# A nanobody against an actinomycete ester cyclase

A glutamate on one helix of the target, an ester cyclase from Actinomycetes, stood out at the binding site, where several side-chain and backbone groups of the starting nanobody converged on it. All structures and effects described here were computed, and none was confirmed by experiment.

Target sequence: MTEDTDAMLRRLERAWNDQDIETIAGLFTDDCVYEDFAEGAYVTAPDGVREFAAAVYATMPDFSLTLRRIGTGPTHGVSEWTITATWRGEFEGVDRTGTRVEFSGLSMYEFADGRIKRNSDCWDYTVLAKQMRVLPERLREVL

Starting nanobody: QVQLQESGGGLVQAGGSLRLSCAASGNTKSIYFMGWYRQAPGKEREFVAAIAWNGNAVYADSVKGRFTISRDNAKNTVYLQMNSLKPEDTAVYYCASSSGSYWGQGTQVTVSS

Predicted starting complex, target first:
Amino acid sequence: MTEDTDAMLRRLERAWNDQDIETIAGLFTDDCVYEDFAEGAYVTAPDGVREFAAAVYATMPDFSLTLRRIGTGPTHGVSEWTITATWRGEFEGVDRTGTRVEFSGLSMYEFADGRIKRNSDCWDYTVLAKQMRVLPERLREVL
Amino acid sequence: QVQLQESGGGLVQAGGSLRLSCAASGNTKSIYFMGWYRQAPGKEREFVAAIAWNGNAVYADSVKGRFTISRDNAKNTVYLQMNSLKPEDTAVYYCASSSGSYWGQGTQVTVSS
């Protein structure tokens, strides 16, 4: 039980690092939700997960994910992770191609039917914004 | 189901500008990473630019510095501002999701010498 859910998160980690979008999507239930609180992203169904992953790899073609710690039970799990990459393209409307990034966060998971029903990423966007040397638009809107 | 509808194509002289629009309708929660592709007669379809829901964008080298992709999430619309147009930019421009699941009908862009 716990071994199976731990193994599922390690499969997810490996699939992300292999850029295997179809395996990533296959780890999610048909009615899944993928959300990222820092970016304000919210997508549904495995097709939405594919779209989110495609955006990650387009902007971070050398994306690397490390699940430093995981803790899972039969219905829920958490991970503590670090991402490293070299950015490609624009960030907040400014070309930051070649910028090295490293940021950490936590994710919560809900499991159903041996798959992931919900994946919620939580991390500090200002860490990335500082590395990119860009003031996020959302902060400008409140000033 | 998502429907994509392009607009803004046309005929323009070299050095001119054109702005393409792609409006998405239907279940827009399944679209996150949208872009533009183009196909000239007798050639393979090629990537032009794409933008994620959060505004992060990537460009093909051939258009970088001349084209700008943007989006208005409130209107579920993606835009391609094309400046300094060249005859080799002549093509049918397609709006599409990166997963390949959703494609627009295409809009013709013709750049005359």

Numbering runs sequentially along each chain, without an antibody scheme. That glutamate, target E51, was contacted by binder Y32 and F33 in CDR1 and by S97 and S99 in CDR3. CDR2 lay against target E39 to A41, A58, T59 and the stretch from W87 to F91. Each trial modified the current lead, initially the starting nanobody, and was compared with it.

## Trial 1

With N to E at position 54 and A to L at position 57, the nanobody was predicted to bind far worse. Binder N54 had hydrogen-bonded to target E39, and A57 backbone to backbone with target E90. The variant could not be placed reliably. A new acid beside E39 may have been repelled, but the two substitutions could not be separated.

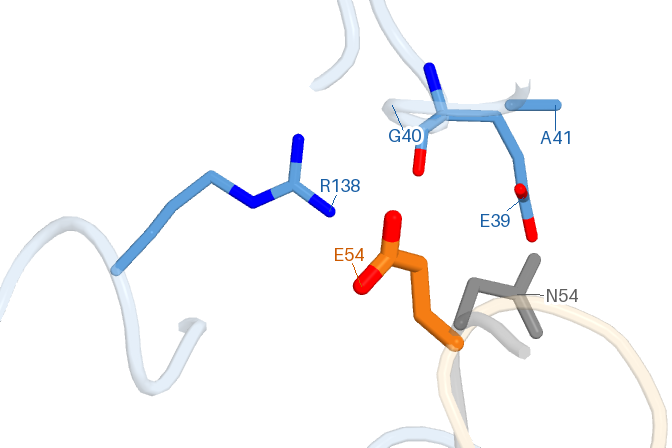
N to E at position 54 near target E39, G40 and A41, with the old side chain gray, the new one orange and target residues blue. The close-ups each come from a single predicted structure, whose polar contacts are dashed; the text counts only contacts that most of the models share.

## Trial 2

For F to R at position 33, predicted binding deteriorated sharply. Binder F33 had rested on target A54, A55 and A58, with its backbone hydrogen-bonded to E51. No dependable arrangement emerged with arginine, whose charge probably suited this alanine patch poorly.

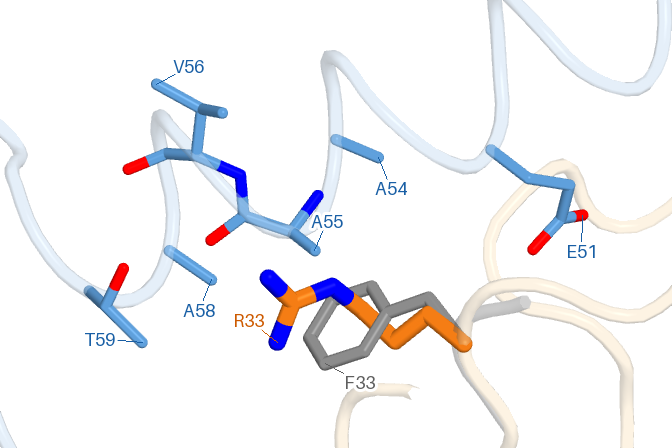
F to R at position 33, laid onto the earlier design's pose, with target E51, A54, A55 and A58.

## Trial 3

S to D at position 99 looked like a step backward in the prediction. Binder S99 had hydrogen-bonded to target E51 through both side chain and backbone. Aspartate kept the backbone bond and touched target R50, but sat close to the acidic D47 and E51, suggesting repulsion. Binder S97 also lost its bond to E51, and W53 its packing on target G40 and A41.

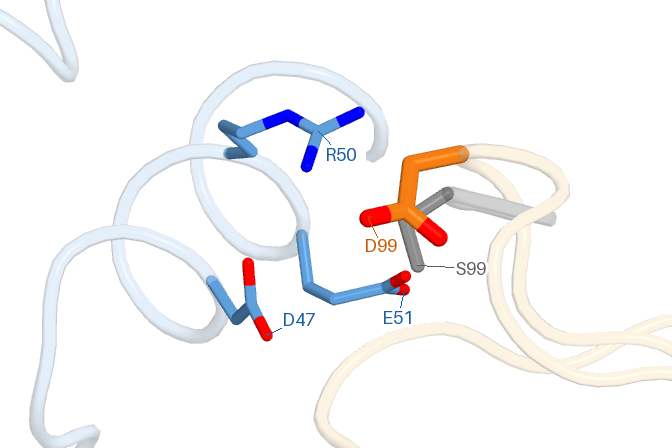
S to D at position 99, with target D47, R50 and E51.

## Trial 4

The variant with F to N at position 33 and N to E at position 56 was computed to bind much worse. Binder F33 had covered the target's alanine patch, and N56 had lain against target W87 and F91. The new complex was too uncertain to interpret. Lost nonpolar packing or an acid against aromatic rings could each have contributed.

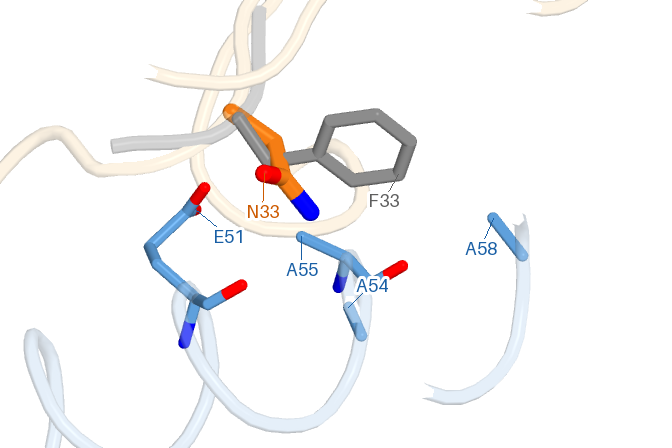
F to N at position 33, laid onto the earlier design's pose, with target E51, A54, A55 and A58.

## Trial 5

With K to D at position 29 and N to S at position 54, predicted binding improved. Binder K29 had only grazed target Y42, V43 and T44, whereas D29 packed against T44 and formed a backbone-to-backbone hydrogen bond with it. S54 gave up the asparagine's bond to target E39. A closer fit to the target strand may have helped, though neither substitution was tested alone. Both entered the current lead.

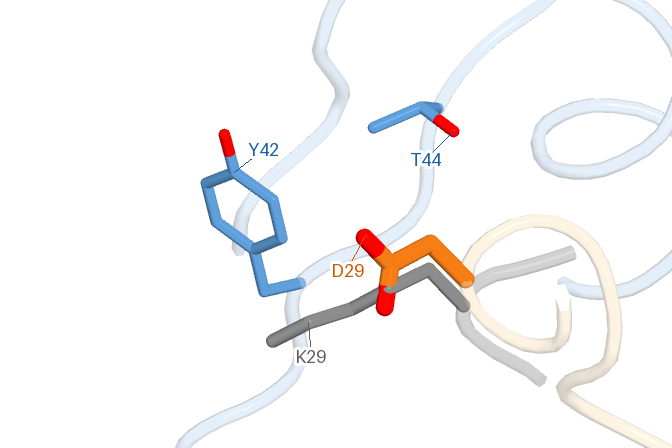
K to D at position 29, with target Y42 and T44.

## Trial 6

N to H at position 56 looked like a large step backward in the model. Histidine kept the asparagine's packing on target W87 and F91 and added a hydrogen bond to E39, while binder D29 lost its packing on target T44. These contacts did not account for so large a decline.

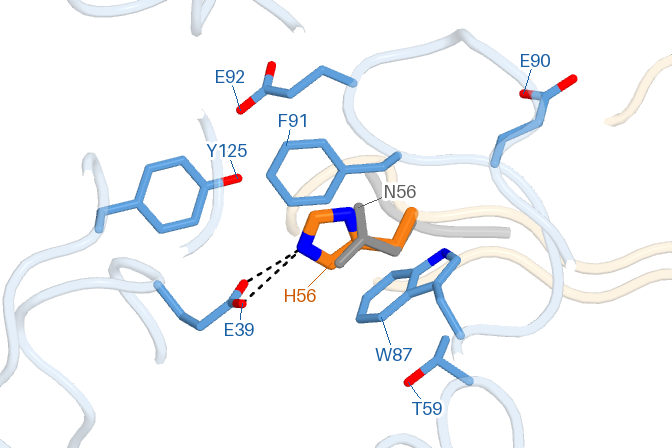
N to H at position 56, with target E39, W87 and F91.

## Trial 7

The variant with Y to R at position 32 was expected to bind far worse. Binder Y32 had hydrogen-bonded to target E39 while nestling among A41, V43, E51, F52 and A55. Arginine yielded no trustworthy placement. Despite the nearby acids, this largely nonpolar pocket seemed to favor a ring with a polar tip.

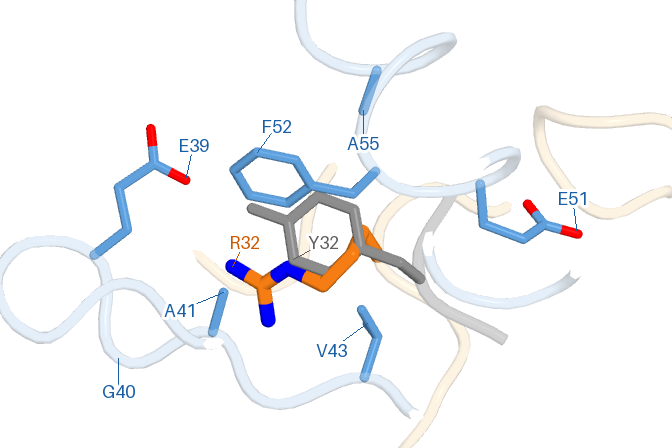
Y to R at position 32, with target E39, A41, V43, E51, F52 and A55.

## Trial 8

After V to F at position 58 and S to K at position 97, computed binding deteriorated greatly. Binder V58 had touched target A58, and S97 had hydrogen-bonded to target E51. The model could not settle on a complex. Both replacements were bulkier, so either might have crowded the interface.

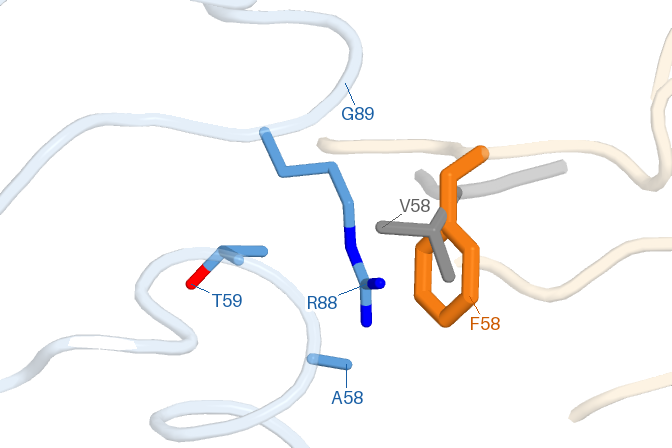
V to F at position 58, with target A58, T59, R88 and G89.

## Trial 9

S to K at position 98 looked like a major setback in the prediction. The backbone of binder S98 had hydrogen-bonded to target E51. Lysine lost that bond and leaned on target A54 without forming a salt bridge. Binder D29 lost its contacts with target T44, and S99 its packing on target R50, suggesting that the long side chain had shifted the fit.

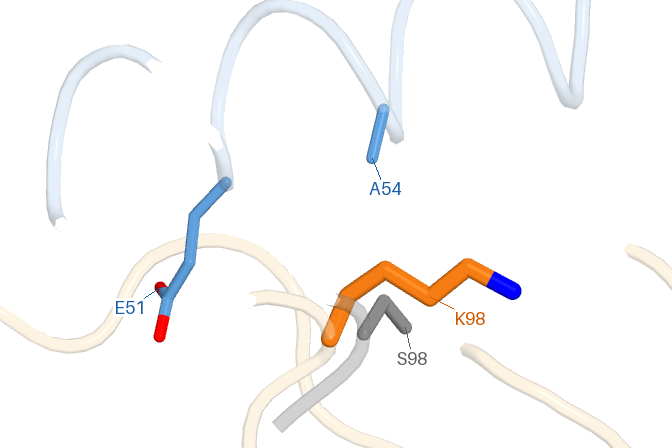
S to K at position 98, with target E51 and A54.

## Trial 10

With S to V at position 54 and G to D at position 100, the nanobody was modelled to bind much worse. Valine pressed against target E39, which serine had only brushed. Binder G100 had skimmed target E51, while D100 made no lasting contact. Binder W53 and N56 lost packing on target G40 and F91, respectively. Either a nonpolar group against E39 or an acid near E51 may have been costly.

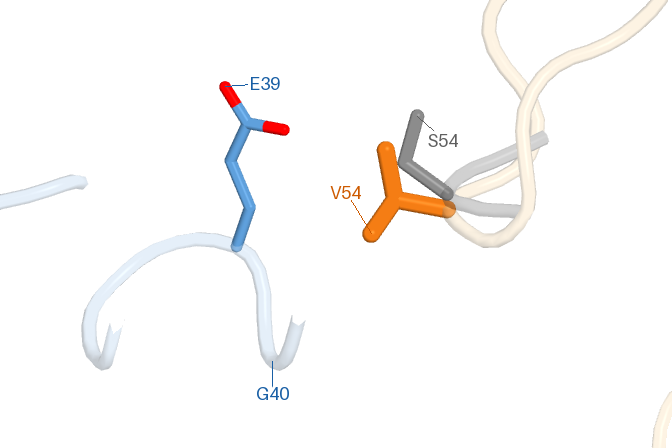
S to V at position 54, with target E39 and G40.

## Trial 11

For S to G at position 98, predicted binding improved. Glycine preserved the backbone hydrogen bond to target E51, while binder F33 traded its own backbone bond to E51 for packing against it. Together with the lysine result, this suggested that position 98 worked through its backbone and benefited from minimal bulk. G98 joined the current lead.

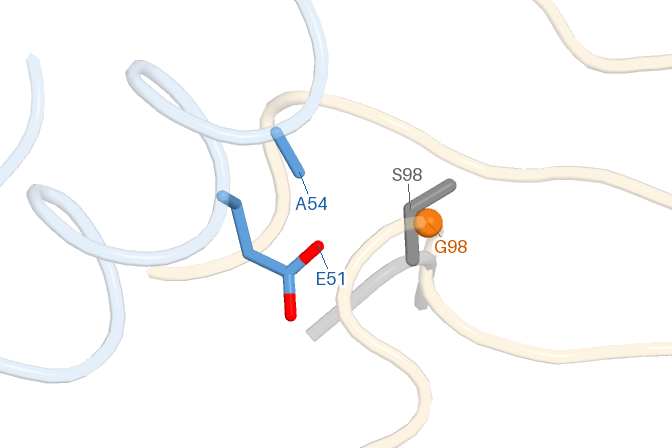
S to G at position 98, with target E51 and A54.

## Trial 12

F to W at position 33 looked like a substantial step backward computationally. Like phenylalanine, tryptophan covered target A54, A55 and A58, but a backbone hydrogen bond to E51 replaced packing on that residue. The similar contacts left the size of the loss unexplained. Given the earlier substitutions here, the patch may have selected for shape as well as nonpolar character.

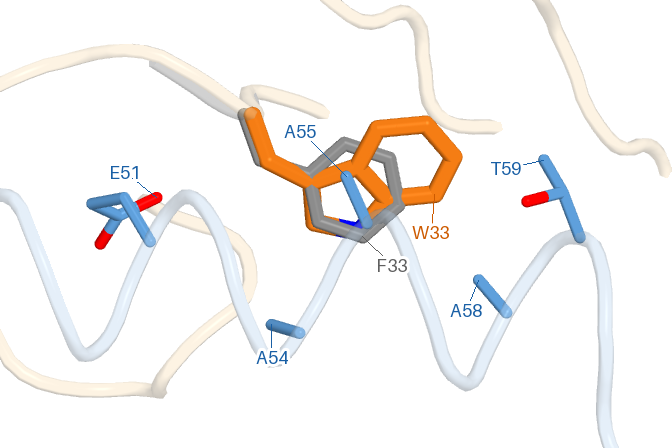
F to W at position 33, with target E51, A54, A55 and A58.

## Trial 13

The variant with S to R at position 101 was predicted to bind better. Binder S101 had scarcely reached target R50 and E51. Arginine formed a salt bridge with target D47 and packed along R50, gains that apparently outweighed the closeness of the two positive charges. R101 was carried into the current lead.

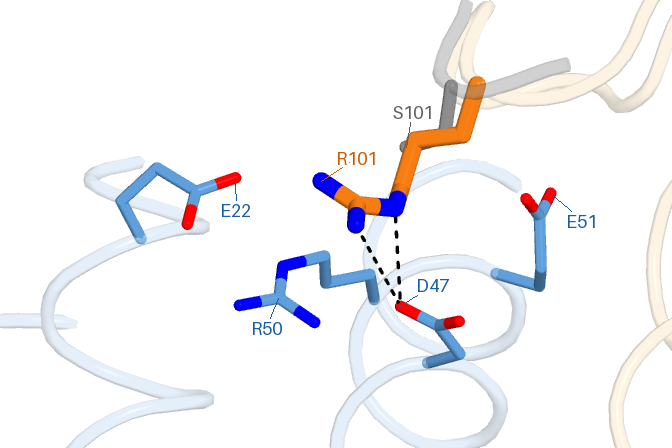
S to R at position 101, with target D47, R50 and E51.

## Trial 14

With W to R at position 53, computed binding remained about the same. Binder W53 by then only brushed target G40, and arginine hydrogen-bonded to the backbone of target Y42. This peripheral position seemed tolerant, and the current lead kept tryptophan.

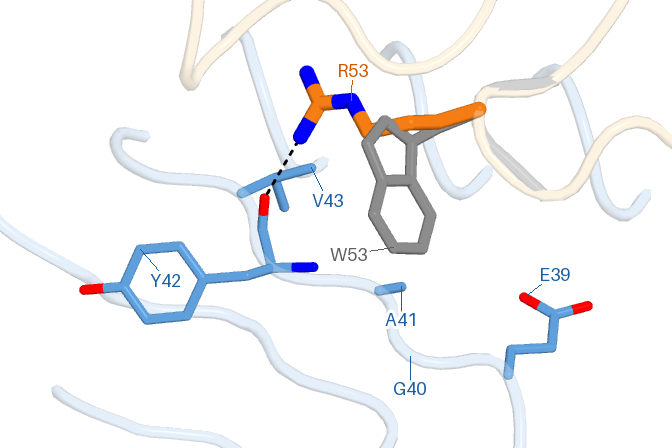
W to R at position 53, with target G40, A41 and Y42.

## Trial 15

A to I at position 52 looked like a step backward in the model. Isoleucine packed on target A55, which alanine had hardly met. However, binder N56 exchanged packing on target W87 for E90, and binder V58 and Y59 lost their contacts with target A58 and E90, respectively. The added bulk probably displaced the rest of CDR2.

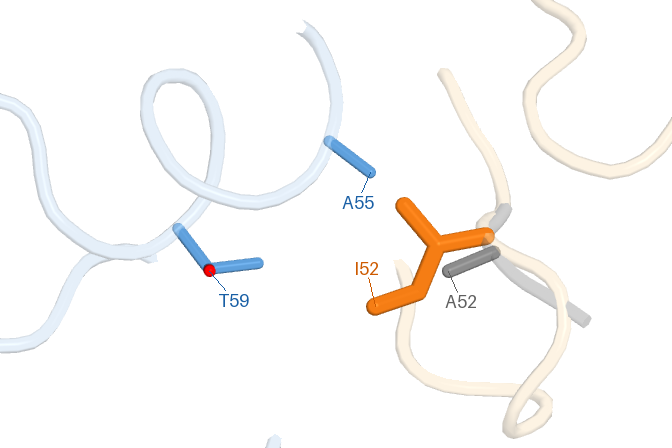
A to I at position 52, with target A55 and T59.

## Trial 16

N to H at position 56, now made in the updated lead, was predicted to bind worse. Histidine again packed on target W87 and F91 and bonded to E39, but lacked the hydrogen bond that asparagine now made to the backbone of target E92. That loss could not explain trial 6, so asparagine may simply have fitted the space better.

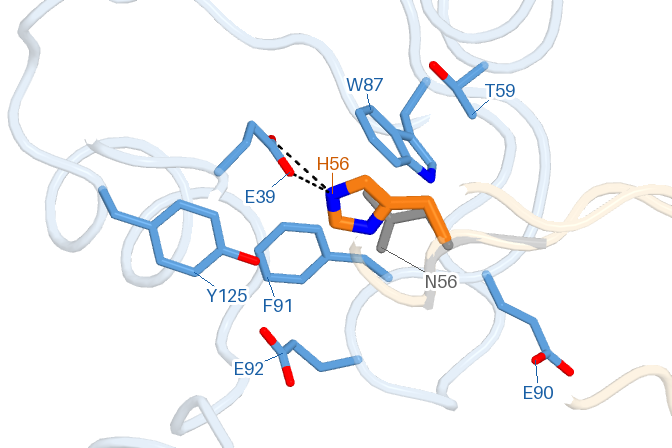
N to H at position 56, with target E39, W87, F91 and E92.

## Trial 17

With I to F at position 31 and S to N at position 54, predicted binding stayed essentially level. Neither residue at 31 held a target contact, and both residues at 54 only grazed target E39. Binder D29 gained packing on target V43 and a hydrogen bond to the T44 backbone, without evident benefit. The current lead was retained.

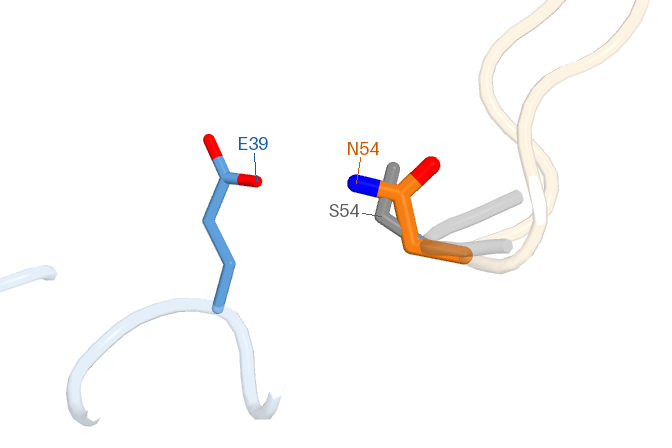
S to N at position 54, with target E39.

## The final design

The best design came from trial 13 and carried K to D at position 29, N to S at position 54, S to G at position 98 and S to R at position 101. It was predicted to bind far better than the starting nanobody, with a confidently modelled interface.

Final nanobody: QVQLQESGGGLVQAGGSLRLSCAASGNTDSIYFMGWYRQAPGKEREFVAAIAWSGNAVYADSVKGRFTISRDNAKNTVYLQMNSLKPEDTAVYYCASGSGRYWGQGTQVTVSS

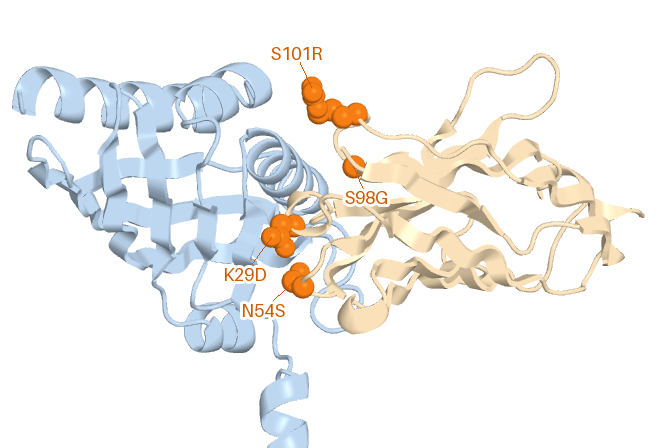
The whole final complex, with the target pale blue, the binder pale orange and side chains that differ from the start as orange spheres.

## What the target wants from a binder

The predictions favored an aromatic core, with binder Y32 filling the pocket beside target E39 and F33 covering the helix alanines. Around target E51, they favored small, neutral binder residues, with serines at 97 and 99 and glycine at 98 supplying hydrogen bonds. Positive charge helped at binder position 101, where arginine reached target D47.

In CDR2, the predictions favored a small residue at 52 and asparagine at 56, against target W87 and F91. The backbone bond from binder A57 to target E90 and the salt bridge from binder K64 to target D95 were present in both the starting and final designs. Binder D29 against target T44 was favorable as part of a pair, while positions 31 and 53 appeared more tolerant.

The predictions argued against arginine in place of either core aromatic, tryptophan at 33, histidine at 56, added bulk at 52 or 98, and an acid at 99. Although the site was rich in acids, the modelled gain from an added positive charge came only where it reached a partner and left the core intact.